Q: The target is 6-carboxy-5,6,7,8-tetrahydropterin synthase from Curtobacterium.

Target sequence: MKHSLTRSFRFEAAHVLPWHRGKCSRLHGHSYRLEVTITGPLDVNGIVTDFGEIRQIVDAHVVQVLDHTYLNDRFDNPTVELVASWVFETLEPHLRGLTSVRMWETADSSVAVHR

Starting nanobody, numbered sequentially rather than by an antibody scheme: QVQLQESGGGLVQAGGSLTLSCAVSGLTFSDRKMGWFRQAPGKEREFVAAIDLKDGKTYYTDSVKGRFTISRDNAKNTVFLQMNSLKPEDTAVYYCAAGWLFVKIPFSDGEEYSYWGQGTQVTVSS

Predicted structure:
């Protein structure tokens, strides 16, 4: 039997998508929500992995890097799809059992990246 | 699973040549930057060379420019480092690394490469 753990994070960032035909072609910001999911068997202590360890890794490698930034300084085309892909690959070497990353750009719109 | 596997290291006399290979599996090859880094005993890991896999542009640290050539074979998902005119100071473990092209951080910055190989030893005797 496998179990999945999900932990949520938030960060604030601005971006522009110059090719976009709508309002996204102008500088604007989002409150992003990030869900990180780890899947695996229970260890001898009955857990998949420690939530505090997930927090430390995600904070250091993603949240502290992106929070209160202008995403176009780091990324050529910072769509939520591409940023989520970057988040997944940034975390994968540090989080054994990472199975998905989901990012919310608005309250009702998200993208998920799966292995 | 993403895997980067270096090969081709070994012992060579000064002035000699070696070709390193890095076989890549488990990721899309075409949207990548690929880099070679090296670490000598007691020293920090340093940038050697990188290639933009989309347009083929290459980048080198000054100490290897004109002696080393990075190349790729996209059909085989493999990156190469041709090392000519080798010097004892080239002795190090050589690592292959993969990152995203859409990340605007310089190709020489190792912290922005997500996946790393295990390394292959190159030893240049005088």
């Amino acid at each position: 039997m496998k179990h999945s753990l999900t932990r949520s994070f938030r960060f604030e960032a601005a971006h522009v998508l110059p090719w976009h035909r709508g309002k996204c072609s102008r500088l604007h910001g989002h409150s992003y929500r990030l869900e990180v999911t780890i899947t695996g068997p229970l260890d001898v202590n009955g857990i998949v992995t420690d939530f505090g360890e997930i927090r430390q890794i995600v904070d250091a490698h993603v949240v502290q890097v992106l929070d209160h930034t202008y995403l176009n300084d780091r990324f050529d085309n910072p769509t939520v799809e591409l940023v989520a892909s970057w988040v997944f690959e940034t975390l994968e070497p540090h989080l054994r059992g990472l199975t998905s990353v989901r990012m919310w750009e608005t309250a009702d719109s998200s993208v998920a990246v799966h292995r | 699973q993403v895997q980067l596997q270096e090969s081709g290291g070994g012992l060579v006399q000064a002035g000699g040549s070696l070709t390193l290979s890095c076989a890549v599996s488990g990721l899309t090859f075409s949207d990548r930057k690929m880099g070679w880094f090296r670490q000598a005993p007691g020293k920090e890991r340093e940038f050697v060379a990188a290639i933009d896999l989309k347009d083929g542009k290459t980048y080198y640290t000054d100490s290897v420019k004109g002696r080393f050539t990075i190349s790729r074979d996209n059909a085989k998902n493999t990156v190469f480092l041709q090392m000519n005119s080798l010097k004892p100071e080239d002795t190090a473990v050589y690592y292959c690394a993969a990152g995203w092209l859409f990340v605007k951080i310089p190709f020489s910055d190792g912290e922005e490469y997500s996946y790393w190989g295990q390394g292959t030893q190159v030893t240049v005797s005088s």

A: All structures and effects on binding here are model predictions, not measurements.

Q: If F to Y at position 102 is introduced in the binder's CDR3, what happens to binding?

A: Predicted binding decreases. F102 nestles against the target's F75, L82 and W86. Tyrosine keeps the backbone hydrogen bond to the target's D76 but loses that packing, so in this setting the added hydroxyl may unseat the ring. Contacts also shift at the binder's W100, K104 and S114. The starting design remains the baseline.

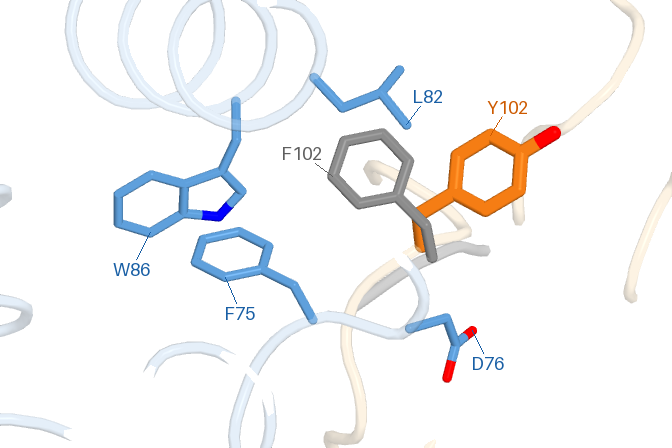
F to Y at position 102 beside the target's F75, D76, L82 and W86, with the old side chain gray, the new one orange and target residues blue. Dashes in these pictures mark polar contacts in a single prediction; a bond that most other predictions lack is treated as absent in the text.

Q: Tell me whether W to L at position 100 with D to S at position 109, both in CDR3, affects binding.

A: It seems to: predicted binding improves. Leucine rests on the target's W86 and E89 as tryptophan does, though without the hydrogen bond to E89. A smaller hydrophobic side chain appears sufficient there. Position 109 has no lasting contact either way, and neither substitution can be credited alone. This becomes the baseline.

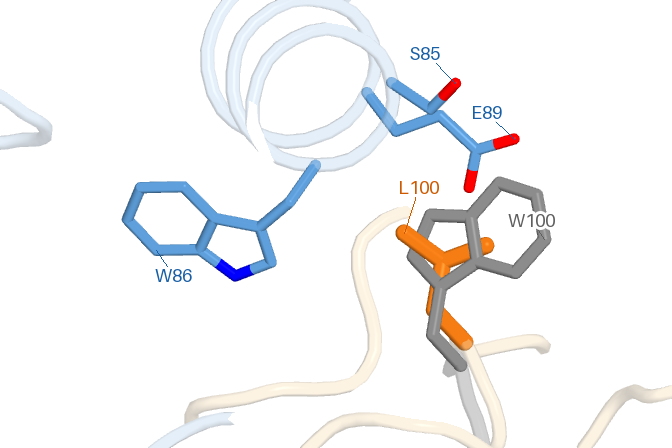
W to L at position 100, with the target's S85, W86 and E89.

Q: Should L to F at position 27 and S to F at position 114 go into affinity maturation?

A: No; the pair is predicted to undermine binding severely. In CDR1, position 27 loses its faint touch on the target's E89. In CDR3, S114 lies against E89 and hydrogen-bonds to its backbone; phenylalanine gives up that bond and spreads across W86, E89 and T90. Broader contact is no guarantee of a better fit, though either ring could be responsible.

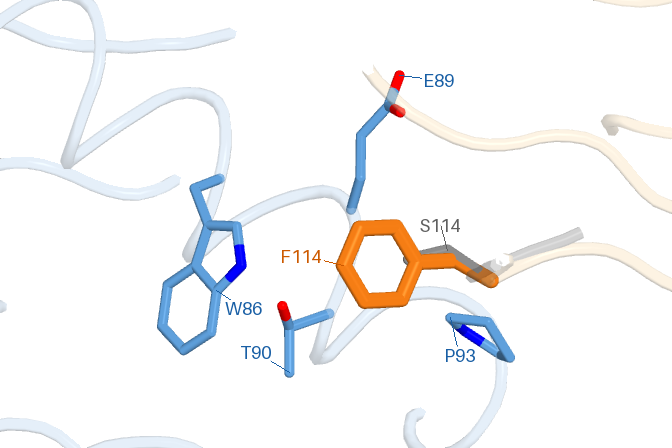
S to F at position 114, with the target's W86, E89, T90 and P93.

Q: Following K to G at position 104 and Y to R at position 115, how does the binder compare with the baseline?

A: It is predicted to bind far worse, and the model cannot place it reliably. In the baseline, K104 lies along the target's R74, F75 and D76, hydrogen-bonding to the backbones of N72 and R74. The binder's Y115 covers E89, E92 and P93 and hydrogen-bonds to E92. Removing the long lysine side chain and the ring together plausibly costs CDR3 two anchors.

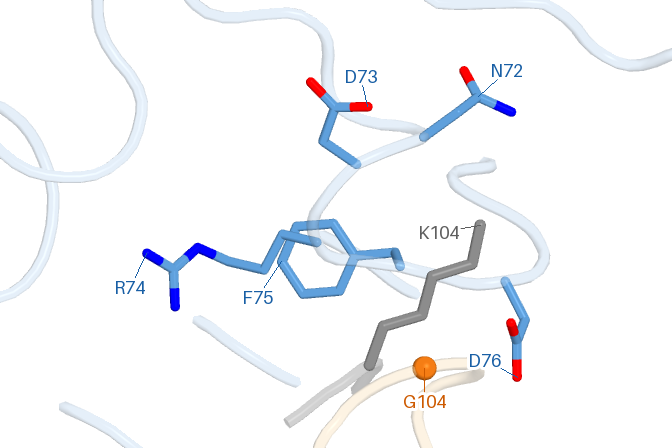
K to G at position 104, laid onto the earlier design's pose, with the target's N72, D73, R74, F75 and D76.

Q: Suppose Y to F at position 115 were present. Would this be a poorer binder?

A: Yes, a much poorer one in the prediction. The ring still covers the target's E89, E92 and P93, but the hydrogen bond to E92 goes with the hydroxyl. The binder's G26 also loses a backbone hydrogen bond to the target's R115, and S114 stops packing against E89. The hydroxyl probably helps hold this part of the interface in place.

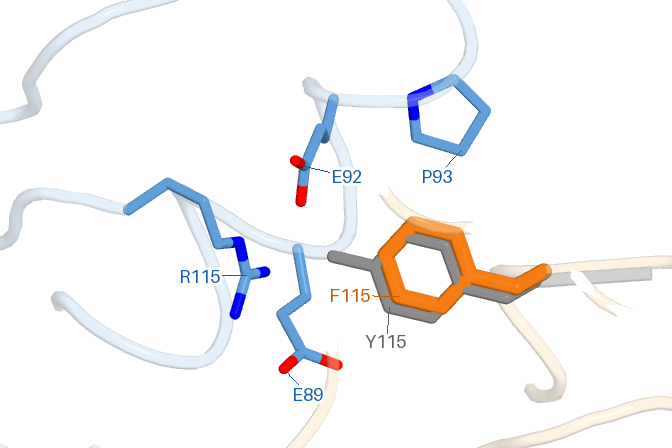
Y to F at binder position 115, with the target's E89, E92, P93 and R115.

Q: Do F to W at position 102, K to R at position 104 and S to E at position 114 leave binding intact?

A: No, they greatly impair predicted binding, leaving no dependable pose. Tryptophan may be too large for the site formed by the target's F75, L82 and W86. Arginine may not reproduce lysine's fit near N72 and R74, and glutamate brings negative charge toward E89. Any of these could contribute.

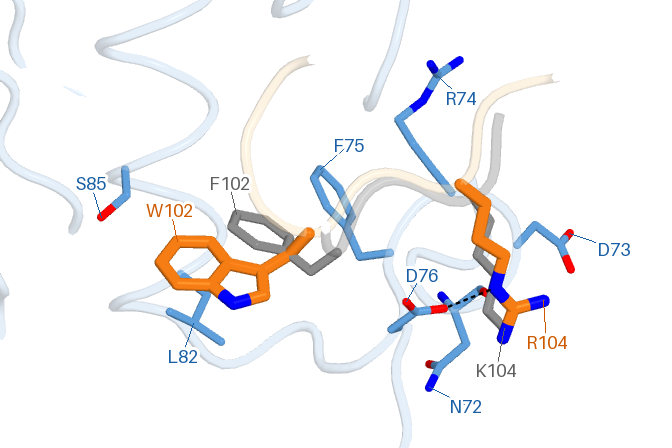
K to R at position 104 and F to W at position 102, with target residues including N72, R74, F75 and L82.

Q: What happens to binding with S to T at position 114 and Y to L at position 115?

A: It is predicted to fall sharply, with no settled binding arrangement. Leucine lacks both the flat ring that covers the target's P93 and the hydroxyl that reaches E92, which fits the earlier phenylalanine result. Threonine's extra methyl near E89 may also matter.

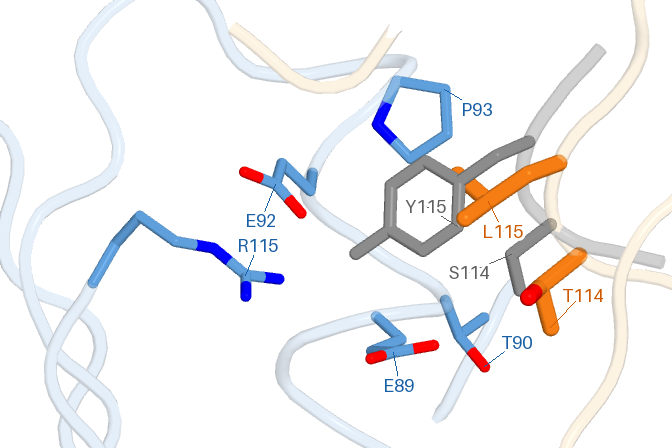
Y to L at position 115 and S to T at position 114, with the target's E89, T90, E92, P93 and R115.

Q: Does V to G at position 103 with E to W at position 112 affect binding?

A: It seems to: predicted binding weakens greatly, and the pose becomes uncertain. In the baseline, V103 sits against the target's F75, while E112 forms a salt bridge with R74 and a hydrogen bond with W86. Glycine removes a hydrophobic side chain and may loosen CDR3, and tryptophan swaps charge for bulk. Their effects cannot be separated.

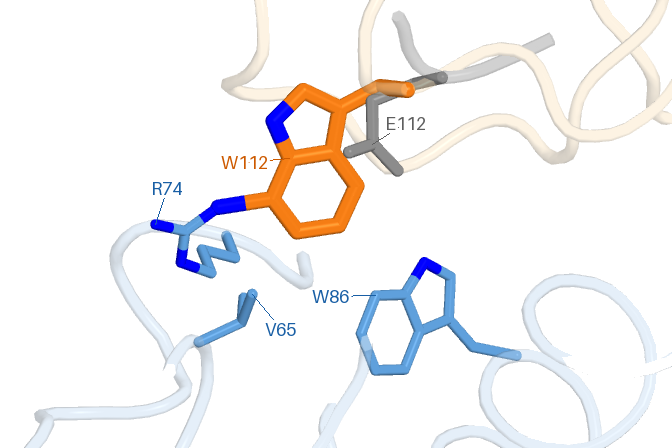
E to W at position 112, with the target's V65, R74 and W86.

Q: Should S to Q at position 114 go into affinity maturation?

A: It is optional; predicted binding is about the same. Glutamine gives up serine's hydrogen bond to the backbone of the target's E89 but lies against both E89 and T90, apparently an even trade. The baseline keeps serine.

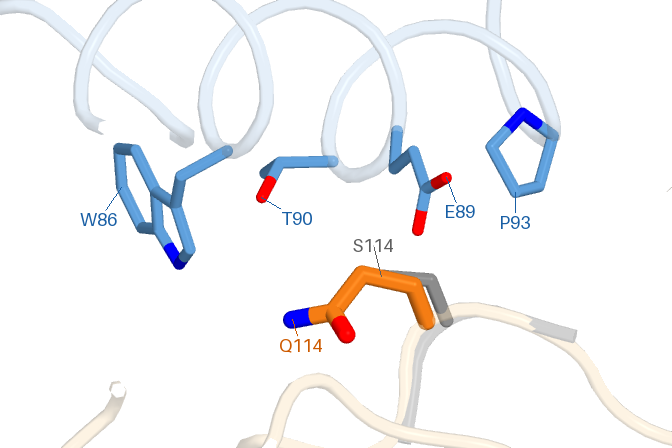
S to Q at position 114, with the target's W86, E89, T90 and P93.

Q: After R to S at position 32 and I to S at position 105, how does the binder compare?

A: It is predicted to bind far worse than the baseline. R32, in CDR1, forms a salt bridge with the target's E89, while I105 only grazes R74. Neither serine keeps a stable contact. The lost charge pair is the likelier cause, although isoleucine might help shape CDR3.

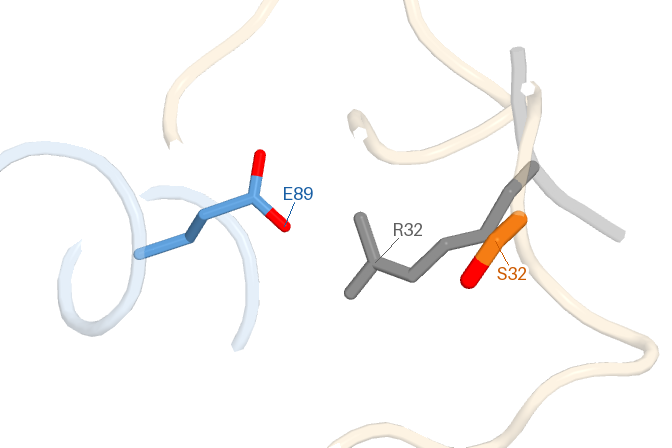
R to S at position 32, with the target's E89.

Q: Suppose F to Y at position 102, I to L at position 105 and S to Q at position 114 were combined. Would the binder be poorer?

A: No, it is predicted to be better. This time Y102 packs against the target's F75 and L82, keeps the D76 backbone bond and adds hydrogen bonds to the backbones of L82 and W86. Its hydroxyl appears to find partners. L105 just brushes R74, and Q114 lies on E89 and T90.

Tyrosine alone fares worse in the starting design and glutamine alone is neutral, so context seems to matter, including perhaps the earlier substitutions at positions 100 and 109. All three enter the baseline.

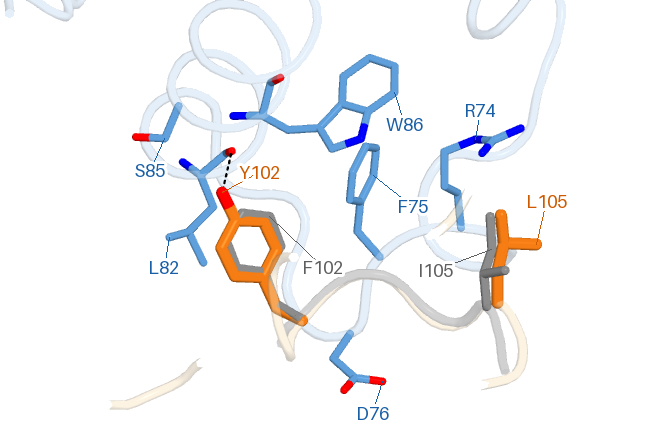
F to Y at position 102 and I to L at position 105, with the target's R74, F75, D76, L82, S85 and W86.

Q: Do T to D at position 28, Y to F at position 102 and Q to H at position 114 leave binding intact?

A: No, they impair predicted binding. Phenylalanine regains packing on the target's W86 but loses the hydrogen bonds to the L82 and W86 backbones. Histidine touches E89 and T90 as glutamine does, position 28 in CDR1 makes no lasting contact, and the binder's E112 gains a hydrogen bond to W86. The result fits a useful hydroxyl at 102 without isolating it.

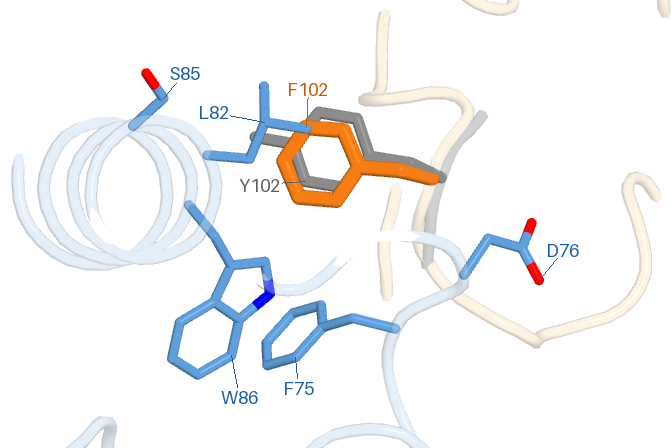
Y to F at position 102, with the target's F75, D76, L82, S85 and W86.

Q: If G to L at position 26 and L to D at position 105 are introduced, what happens to binding?

A: Predicted binding decreases. Position 26, in CDR1, skims the target's R115 with either residue, while aspartate at 105 loses a slight contact with R74. Such small differences explain little; altered loop shape is one possibility.

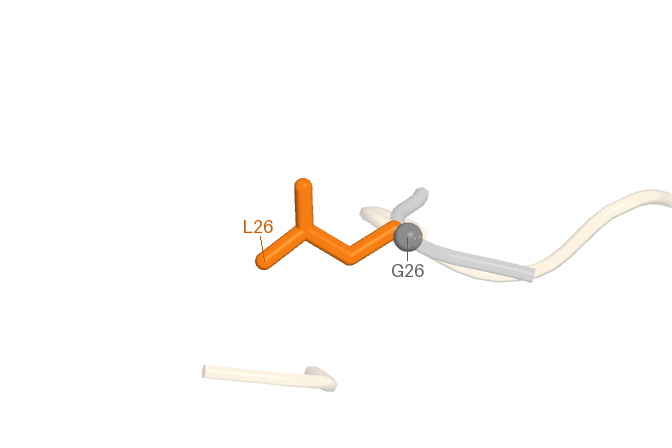
G to L at position 26, with no target residue close enough to draw.

Q: Tell me whether G to D at position 26 with L to F at position 101 affects binding.

A: It seems to: predicted binding weakens drastically, and no trustworthy pose emerges. G26 and L101 have only glancing contacts, with the target's R115 and D76 respectively, so lost contacts hardly account for it. CDR1 may need glycine's backbone freedom, or the new ring may crowd CDR3.

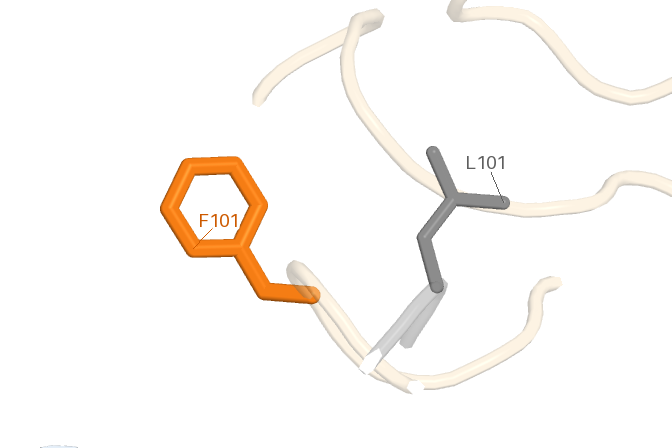
L to F at position 101, laid onto the earlier design's pose, with no target residue near enough to show.

Q: Should Y to E at position 102 go into affinity maturation?

A: No; it is predicted to undermine binding badly. Glutamate retains the backbone bond to the target's D76 and contact with L82, but loses F75 and the hydrogen bonds to the L82 and W86 backbones. A negative charge probably suits this largely hydrophobic site much less than a ring does.

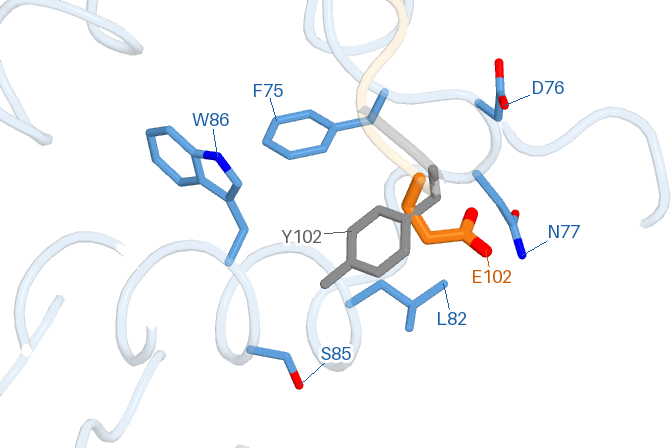
Y to E at position 102, with the target's F75, D76, N77, L82, S85 and W86.

Q: Following E to A at position 112, how does the binder compare with the baseline?

A: It is predicted to bind better. In this baseline E112 no longer holds its salt bridge to the target's R74, and alanine makes no lasting contact either. The only contact change is a lost hydrogen bond between the binder's Y115 and the target's R115, which does not explain the gain. Shedding an unpaired charge may help. Alanine joins the baseline.

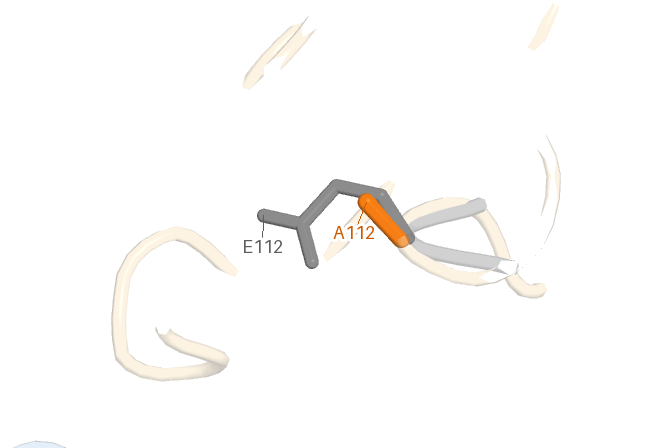
E to A at position 112, with no target residue within drawing range.

Q: Suppose Q to R at position 114 were present. Would this be a poorer binder?

A: Yes, the model expects a poorer one. Arginine keeps contact with the target's E89 and T90 and adds a hydrogen bond to T90, so the contacts do not explain the decline. It forms no salt bridge with E89, and its charge may go uncompensated. Glutamine stays.

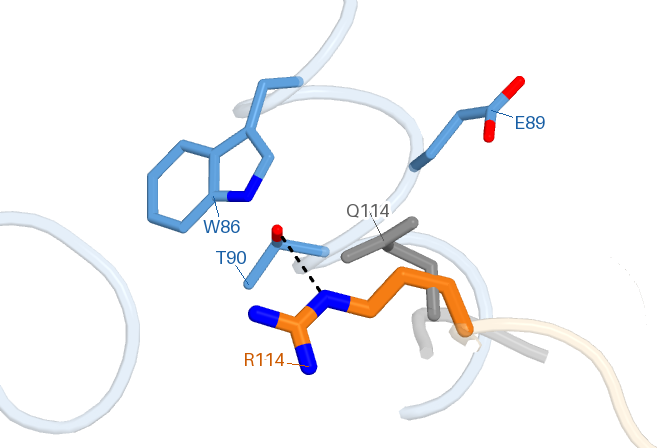
Q to R at position 114, with the target's W86, E89 and T90.

Q: Which design comes out best overall?

A: The one carrying W to L at position 100, F to Y at 102, I to L at 105, D to S at 109, E to A at 112 and S to Q at 114. It is predicted to bind far better than the start, with a confidently modelled interface.

Its sequence: QVQLQESGGGLVQAGGSLTLSCAVSGLTFSDRKMGWFRQAPGKEREFVAAIDLKDGKTYYTDSVKGRFTISRDNAKNTVFLQMNSLKPEDTAVYYCAAGLLYVKLPFSSGEAYQYWGQGTQVTVSS

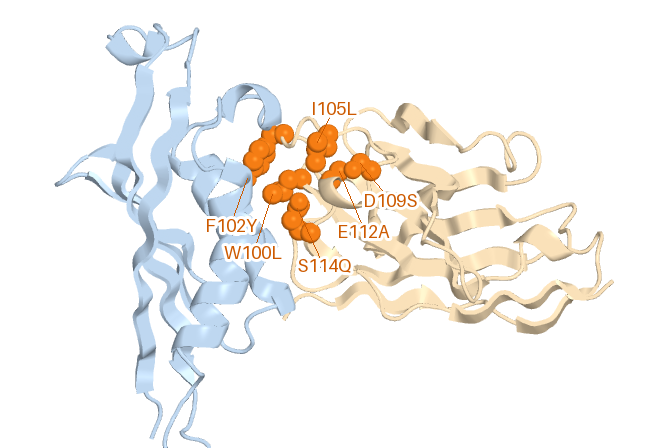
The whole final complex, target pale blue and binder pale orange, with side chains that differ from the start as orange spheres.

Q: What does this target want from a binder?

A: The predictions favor a CDR3 that grips both the target's N72 to D76 stretch and its helical face from L82 to P93. On the binder, they favor an aromatic ring at 102 against F75 and L82, with tyrosine suiting the final context, and tyrosine at 115, whose hydroxyl bonds to E92. Hydrophobic L100 and V103 cover W86, K104 bonds to the target's backbone, and R32 pairs with E89, although the evidence for these four comes from combined substitutions. Neutral, polar serine or glutamine suits 114, and alanine is preferred at 112 once glutamate has no partner.

The predictions disfavor glutamate at 102, losing the hydroxyl at 115 and arginine at 114. Less certainly, they discourage glycine at 103 or 104, replacing G26, small polar residues at 105, and large rings at 101, 112 or 114.